The target is the Holliday junction branch migration complex subunit RuvA from Phytoplasma.

Target sequence: MYYYIKGKIVEINKNSVIVDNHGIGYHIHFCNPYLFHIEQEVKLFLYYYIKDNIRDLYGFTEMKFLAFFKKLISIPGIGPKSAIVITNTEFFQETQTAIEQNNIAYLMKFPGIGKKTAQQIIFHLQNNLVTPKTQANTFVLNPKQTDVKDALMNLGFNAKQVENIIYKIDSNQSLELMIKEALKLLINK

Starting minibinder sequence: SEILEFLVAVRLSNYYAMGDEDVSEDERRADARRILEQDPSFREAGERVLRAIRDGASSAELLRRIGEYSAAFNRLPGFPERIRAAQ

Here is the predicted structure of the unmutated complex.
């Protein structure tokens, strides 16, 4: 069983990448592979999906995404193609929030996810979410910056958009002024 | 307002990426306008956030209004509008 791969991106496709590791090219399914560039050195956590004649590798930049994907796949009616889309890193916090809040309509917007499956996602995951909102970004945020990030994500901005501007904001001001300044940066960029 | 339209469009882009759909910025803005026109209570939730920011509301009030907006957005029907009639 493959746990992770370290290597170089040598090909980027719509829904996958090829990672070269010491002369072997691994075909790895990935949500949003255009976040990479050719020649980029990466470490990807892997899930090796084996069913009937299918032998596919699925890749994730962090363990929390792999863990969430594994929980989704365990739910009847959810295959790896659906699970990888639901595990989209750009919407990870929003998906967690939707599960916490019983938002069936949000989950049904994913391709191939009907009402019954959305209900099963909520039932299986609601009290077992992989990542609290405070985990797994590459930045050290103080408590006020974390509160600002959470507020901006509740407004619809993804973690990447917030992380791009959060360090430009003076943390010595009130939370409401920090949010106002952040919105100006996000709107005018 | 144009600011609220922008916020809704940003959030809609998340859904279009989930569906692997190639939707232009103009189309996202048009969809945002349509949603805001079709749901006055959702529009009002968004306008309360903008007023809280403009008027310098306390941190607690601003976060509460943002939470209400987020919950209102999450209650919008997905692609079938039939779900909204039950609310």

All structures here are computer models, and every effect on binding is predicted from them rather than measured.

## Variant 1: F6R+Y15W+I66Y

The triple mutation F6R+Y15W+I66Y is predicted to bind far worse than its parent, the starting design. In the parent, Phe6 and Tyr15 of helix 1 both meet the target, the first at Phe157 and Ile187, the second at Lys109. Ile66 of helix 4 rests against target Ala151, Asn154 and Leu155. The variant cannot be placed reliably on RuvA, and no single mutation can be blamed.

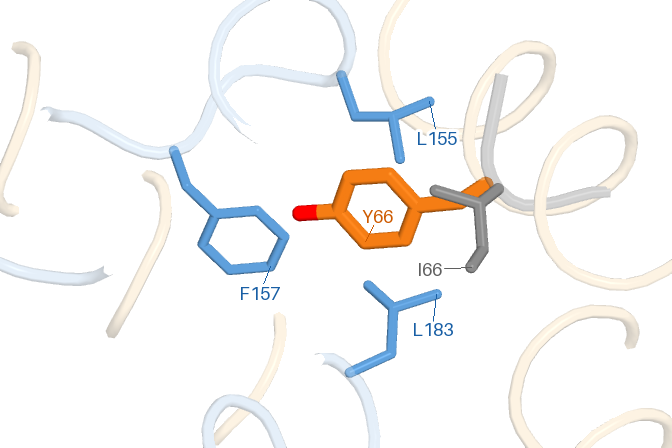
I66Y near target Leu155, Phe157 and Leu183, with the parent overlaid on the new pose, the old side chain gray, the new one orange and target residues blue. Each close-up shows one of several predicted models, with close polar atoms joined by dashes; the discussion ignores those that don't recur across predictions.

## Variant 2: L7H

L7H brings a large predicted loss. Leu7, on binder helix 1, lies against the ring of target Phe157, whereas the histidine variant finds no dependable binding position. This hydrophobic contact probably tolerates a polar imidazole poorly.

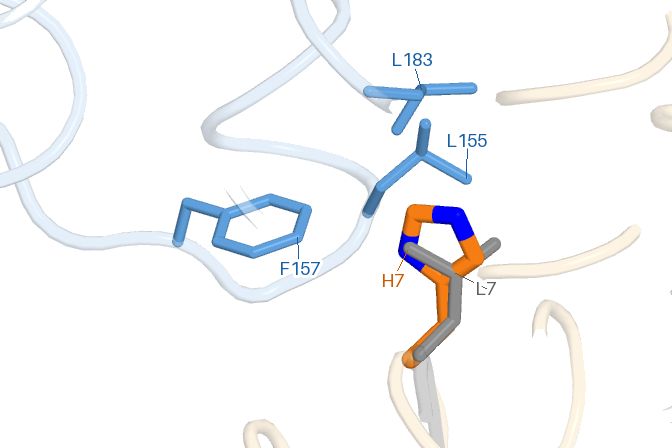
L7H near target Leu155, Phe157 and Leu183, with the parent overlaid.

## Variant 3: R34W+I53L+S70A

R34W+I53L+S70A is predicted to improve binding and becomes the parent. On helix 3, Leu53 keeps isoleucine's contact with target Lys180, adds a hydrogen bond to it from the binder backbone, and reaches target Leu183. Ala70 on helix 4 meets target Asn154 as serine did, while position 34 on helix 2 has no lasting contact in either form. The binder shifts, taking its Ala17 and Met18 off target Phe91. A better fit of leucine is a plausible cause of the gain, but its effect is not isolated.

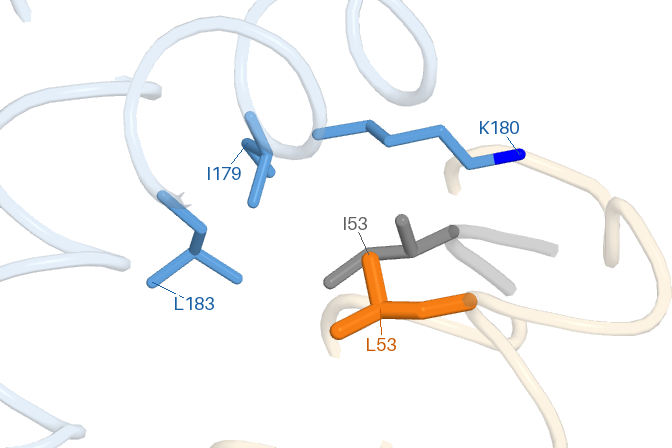
I53L beside target Ile179, Lys180 and Leu183.

## Variant 4: A57L

A57L gives a predicted gain and is carried forward. This binder loop residue only grazes target Glu176, whether it is alanine or leucine. The binder settles differently, but the contacts do not explain the improvement.

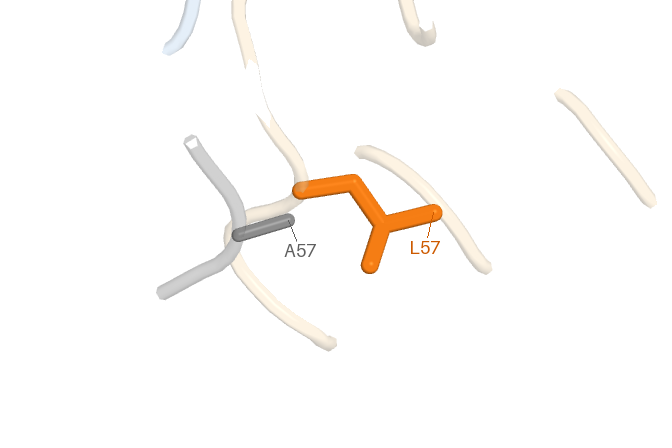
A57L, with no target residue close enough to show.

## Variant 5: F73A

The F73A variant is predicted to bind better and becomes the new parent. Neither phenylalanine nor alanine at this helix 4 position makes a persistent contact with RuvA. The pose changes, so removing the ring may act indirectly, by a route the contacts do not reveal.

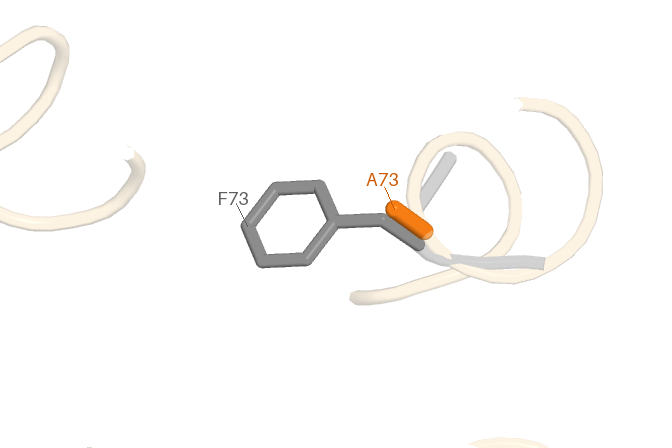
F73A with the parent overlaid and no target residue nearby.

## Variant 6: D39S

D39S is predicted to be harmless but offers no gain, so the parent stays. The binder moves, yet this loop position engages the target neither before nor after. Its negative charge appears unimportant to recognition.

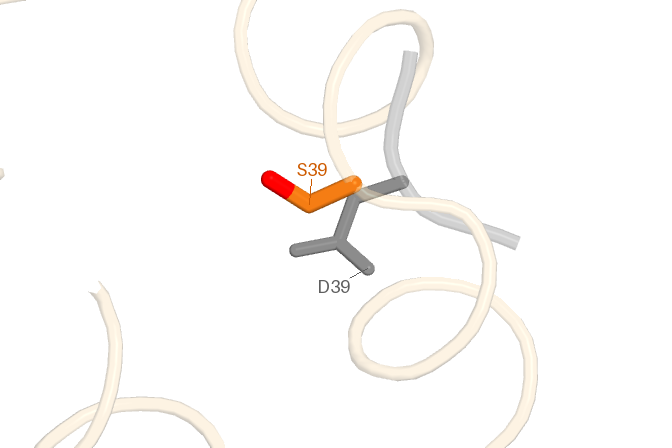
D39S, with no target residue within drawing range.

## Variant 7: G78S

G78S leaves predicted binding about the same and is not kept. The binder's loop glycine has no steady partner, whereas serine touches target Lys109. In the shifted pose, binder Met18 also reaches target Tyr106. Added contacts evidently need not make a better design.

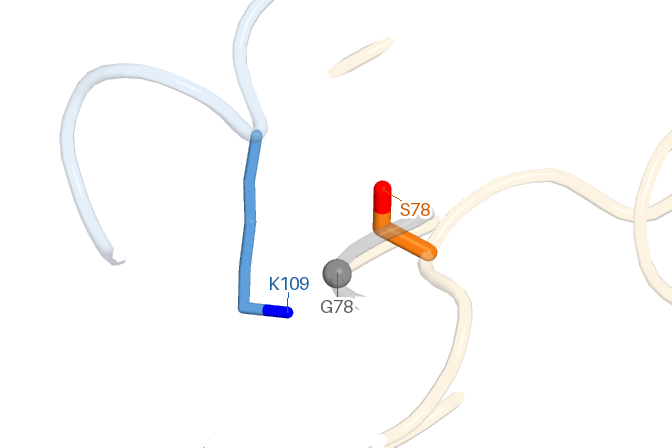
G78S beside target Lys109, with the parent overlaid.

## Variant 8: M18L+S59V+F79Q

M18L+S59V+F79Q is predicted to impair binding severely. In the parent, Met18 of helix 1 contacts target Phe110, Ser59 of helix 4 contacts target Leu175, and loop residue Phe79 has no stable partner on RuvA. The variant's modelled placement is too uncertain to describe new contacts or to divide the loss among the mutations.

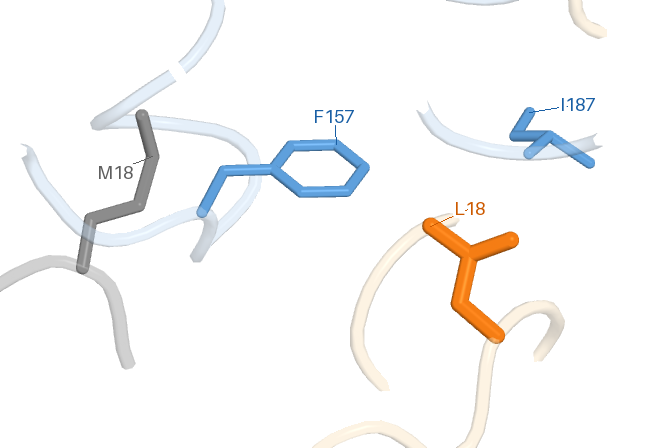
M18L near target Phe157 and Ile187, with the parent overlaid.

## Variant 9: F6R

On its own, F6R is predicted to be harmless, and the parent is retained. Binder Phe6 lies against target Phe157 and Ile187. Arginine gives up Phe157 but still touches Ile187 and hydrogen-bonds to its backbone, while a shift brings binder Leu7 against that same residue. These additions may offset the lost aromatic contact. The result casts suspicion on the other mutations of variant 1, although the parent has since changed.

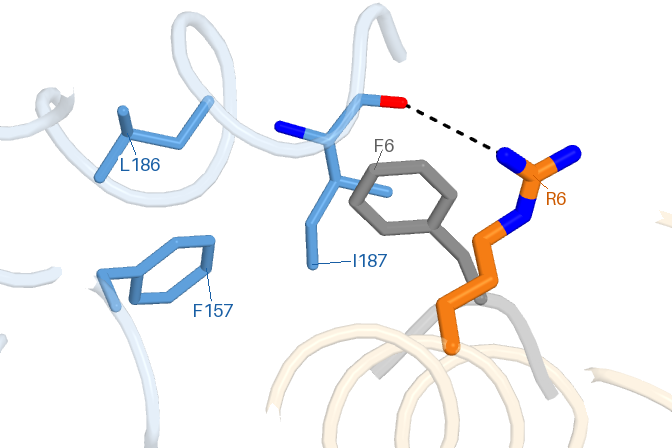
F6R beside target Phe157, Leu186 and Ile187.

## Variant 10: F79D

F79D makes no appreciable difference to predicted binding and is not adopted. The pose shifts, but neither side chain in this binder loop holds a contact with the target. Tolerance of so drastic a substitution suggests that F79Q is not the main problem in variant 8.

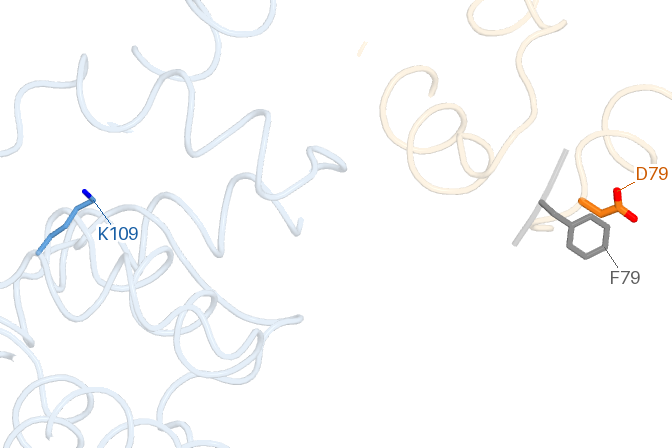
F79D near target Lys109.

## Variant 11: I66F

With I66F, the design is predicted to bind far worse. Ile66 on helix 4 fits against target Ala151, Asn154 and Leu155, and phenylalanine trades the Asn154 contact for Ile179. As the binder moves, its Asn14 loses a hydrogen bond to target Gln161, and its Leu53 packs against target Leu183 in place of Lys180. The site probably cannot take an aromatic ring without disturbing the wider interface, which would also fit the loss with Tyr66 in variant 1.

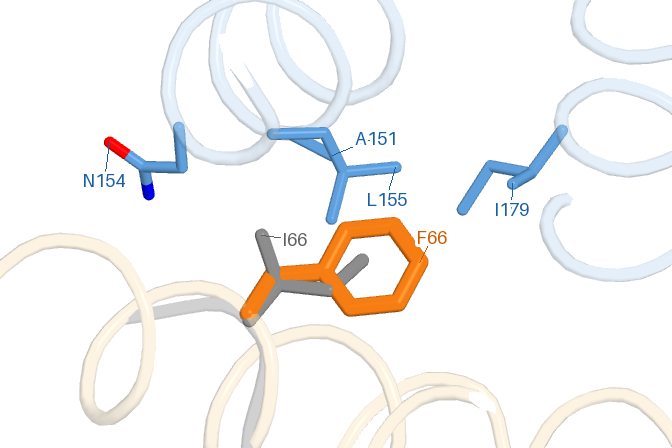
I66F among target Ala151, Asn154, Leu155 and Ile179, with the parent overlaid.

## Variant 12: M18A

M18A is predicted to be neutral, so the parent keeps methionine. Shortening this helix 1 side chain removes its contact with target Phe110 and alters the pose. That contact seems dispensable, so its loss alone is unlikely to explain variant 8.

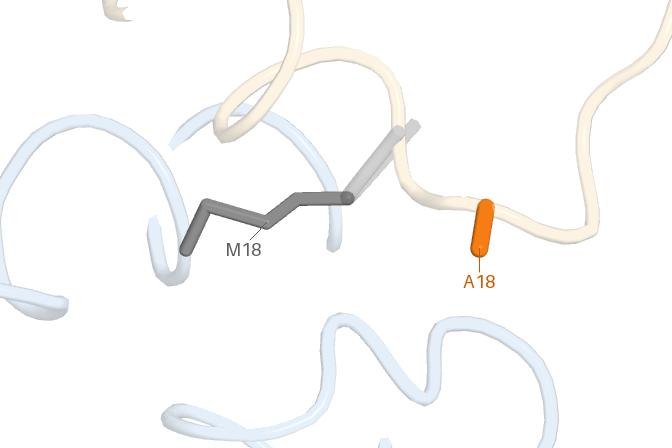
M18A with the parent overlaid and no target residue close enough to show.

## Variant 13: N14Y

N14Y is predicted to be harmful. In the parent, Asn14 of helix 1 sits against target Asn158 and hydrogen-bonds to Asn158, Gln161 and the backbone of Gly156. Tyrosine, in a shifted pose, lies against target Phe91 and Tyr106 instead. A compact amide can both donate and accept hydrogen bonds, and aromatic packing apparently does not repay the loss of that network.

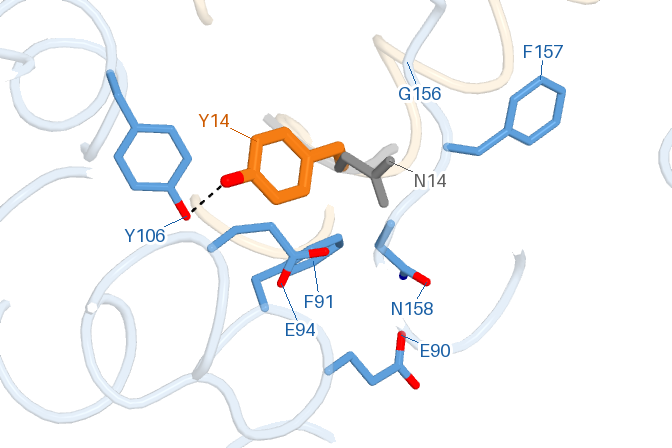
N14Y with surrounding target residues, including Phe91, Tyr106, Gly156 and Asn158.

## Variant 14: R11H+G56N+L63M

A large predicted loss follows from R11H+G56N+L63M. On helix 1, His11 still touches target Gly156 but lacks arginine's hydrogen bond to the backbone of target Asn154. Loop residue Asn56 hydrogen-bonds to target Lys180, where glycine only brushed Glu176. On helix 4, Met63 keeps leucine's contact with target Leu175 and adds Ala151.

The binder also shifts: its Val10 gains target Gly156, while its Asn14 parts from target Asn158 and Gln161. The broken hydrogen bonds of helix 1 may outweigh the additions, though the responsible mutation cannot be singled out.

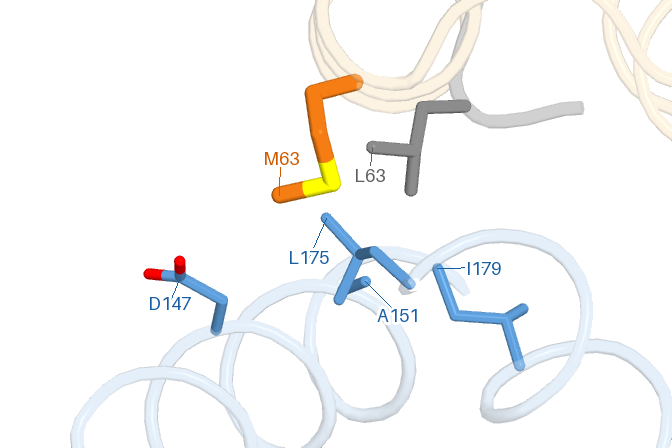
L63M among target Asp147, Ala151, Leu175 and Ile179.

## Variant 15: G19E+E21L+L53I

G19E+E21L+L53I is predicted to bind worse than the parent. Binder loop positions 19 and 21 lose their glancing contacts with target Val85 and Lys14, respectively. Ile53 still touches target Lys180, but its backbone hydrogen bond is gone, and in the altered pose binder Asn14 loses its packing against target Asn158 and its bond to Gln161. As in variant 3, the comparison is consistent with a preference for leucine at position 53, but the accompanying mutations leave this unproven.

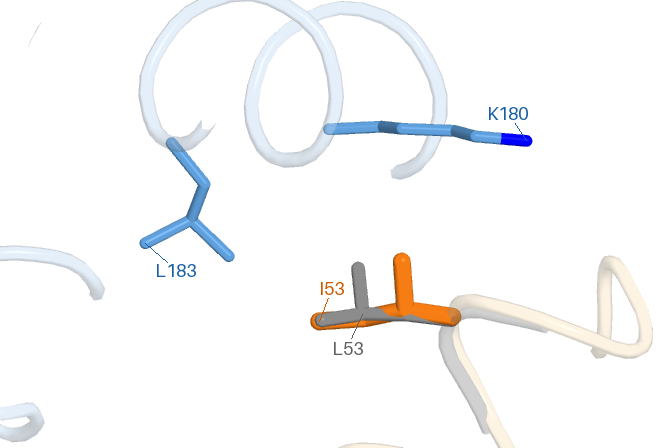
L53I beside target Lys180 and Leu183, with the parent overlaid.

## Variant 16: E21Y

E21Y is predicted to bind about as well as the parent and is not kept. The binder's loop glutamate only skims target Lys14, whereas tyrosine rests on target Pro111. The pose shifts, bringing binder Tyr15, Ala17 and Met18 against target Lys109, Phe91 and Tyr106, respectively. As in variant 7, extra contact with this region seems to add little.

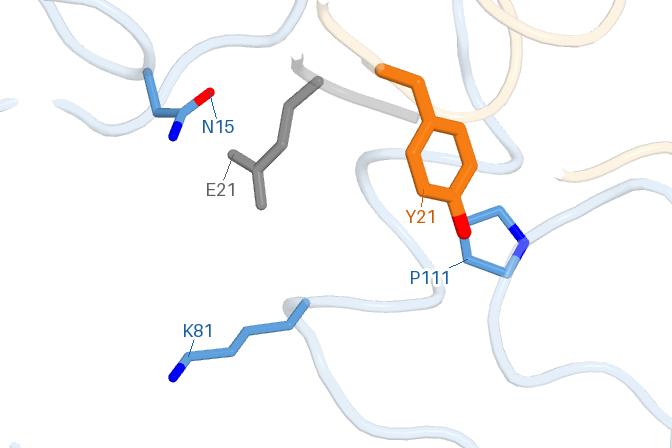
E21Y near target Asn15, Lys81 and Pro111.

## What the predictions favor

The best design is variant 5, which carries R34W+I53L+A57L+S70A+F73A. It has a confidently modelled interface and is predicted to bind far better than the starting design.

Final sequence: SEILEFLVAVRLSNYYAMGDEDVSEDERRADARWILEQDPSFREAGERVLRALRDGLSSAELLRRIGEYAAAANRLPGFPERIRAAQ

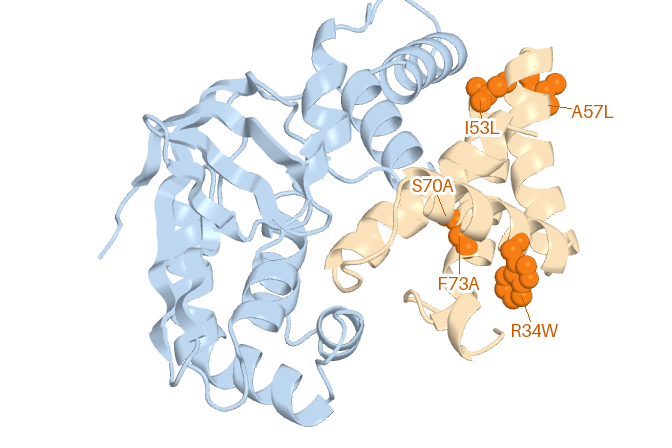
The final complex, with the target pale blue, the binder pale orange and side chains that differ from the start as orange spheres.

The predictions favor a binder that combines well-fitted aliphatic side chains with specific hydrogen bonds. On helix 1, Leu7 and Val10 cover target Phe157, and position 7 appears to need a nonpolar residue, while position 6 accepts phenylalanine or arginine. Binder Asn14 supplies a small amide for target Gly156, Asn158 and Gln161. The long hydrogen-bond donor Arg11 reaches the backbone of target Asn154 and is probably worth keeping.

On helix 4, position 66 favors isoleucine over an aromatic ring against target Ala151, Asn154 and Leu155, with binder Tyr69 and Ala70 alongside. Binder Ser59, Leu62 and Leu63 cover the target surface formed by Leu175, Glu176 and Ile179, and Leu53 of helix 3 engages target Lys180, although none of these is tested alone. Binder Leu57 and Ala73 are each predicted to be helpful despite little or no direct contact.

The predictions argue against histidine at binder position 7, aromatic bulk at 14 or 66, and changes that pull Asn14 from its partners. They show little reward for extending the interface toward target Tyr106, Lys109 and Pro111.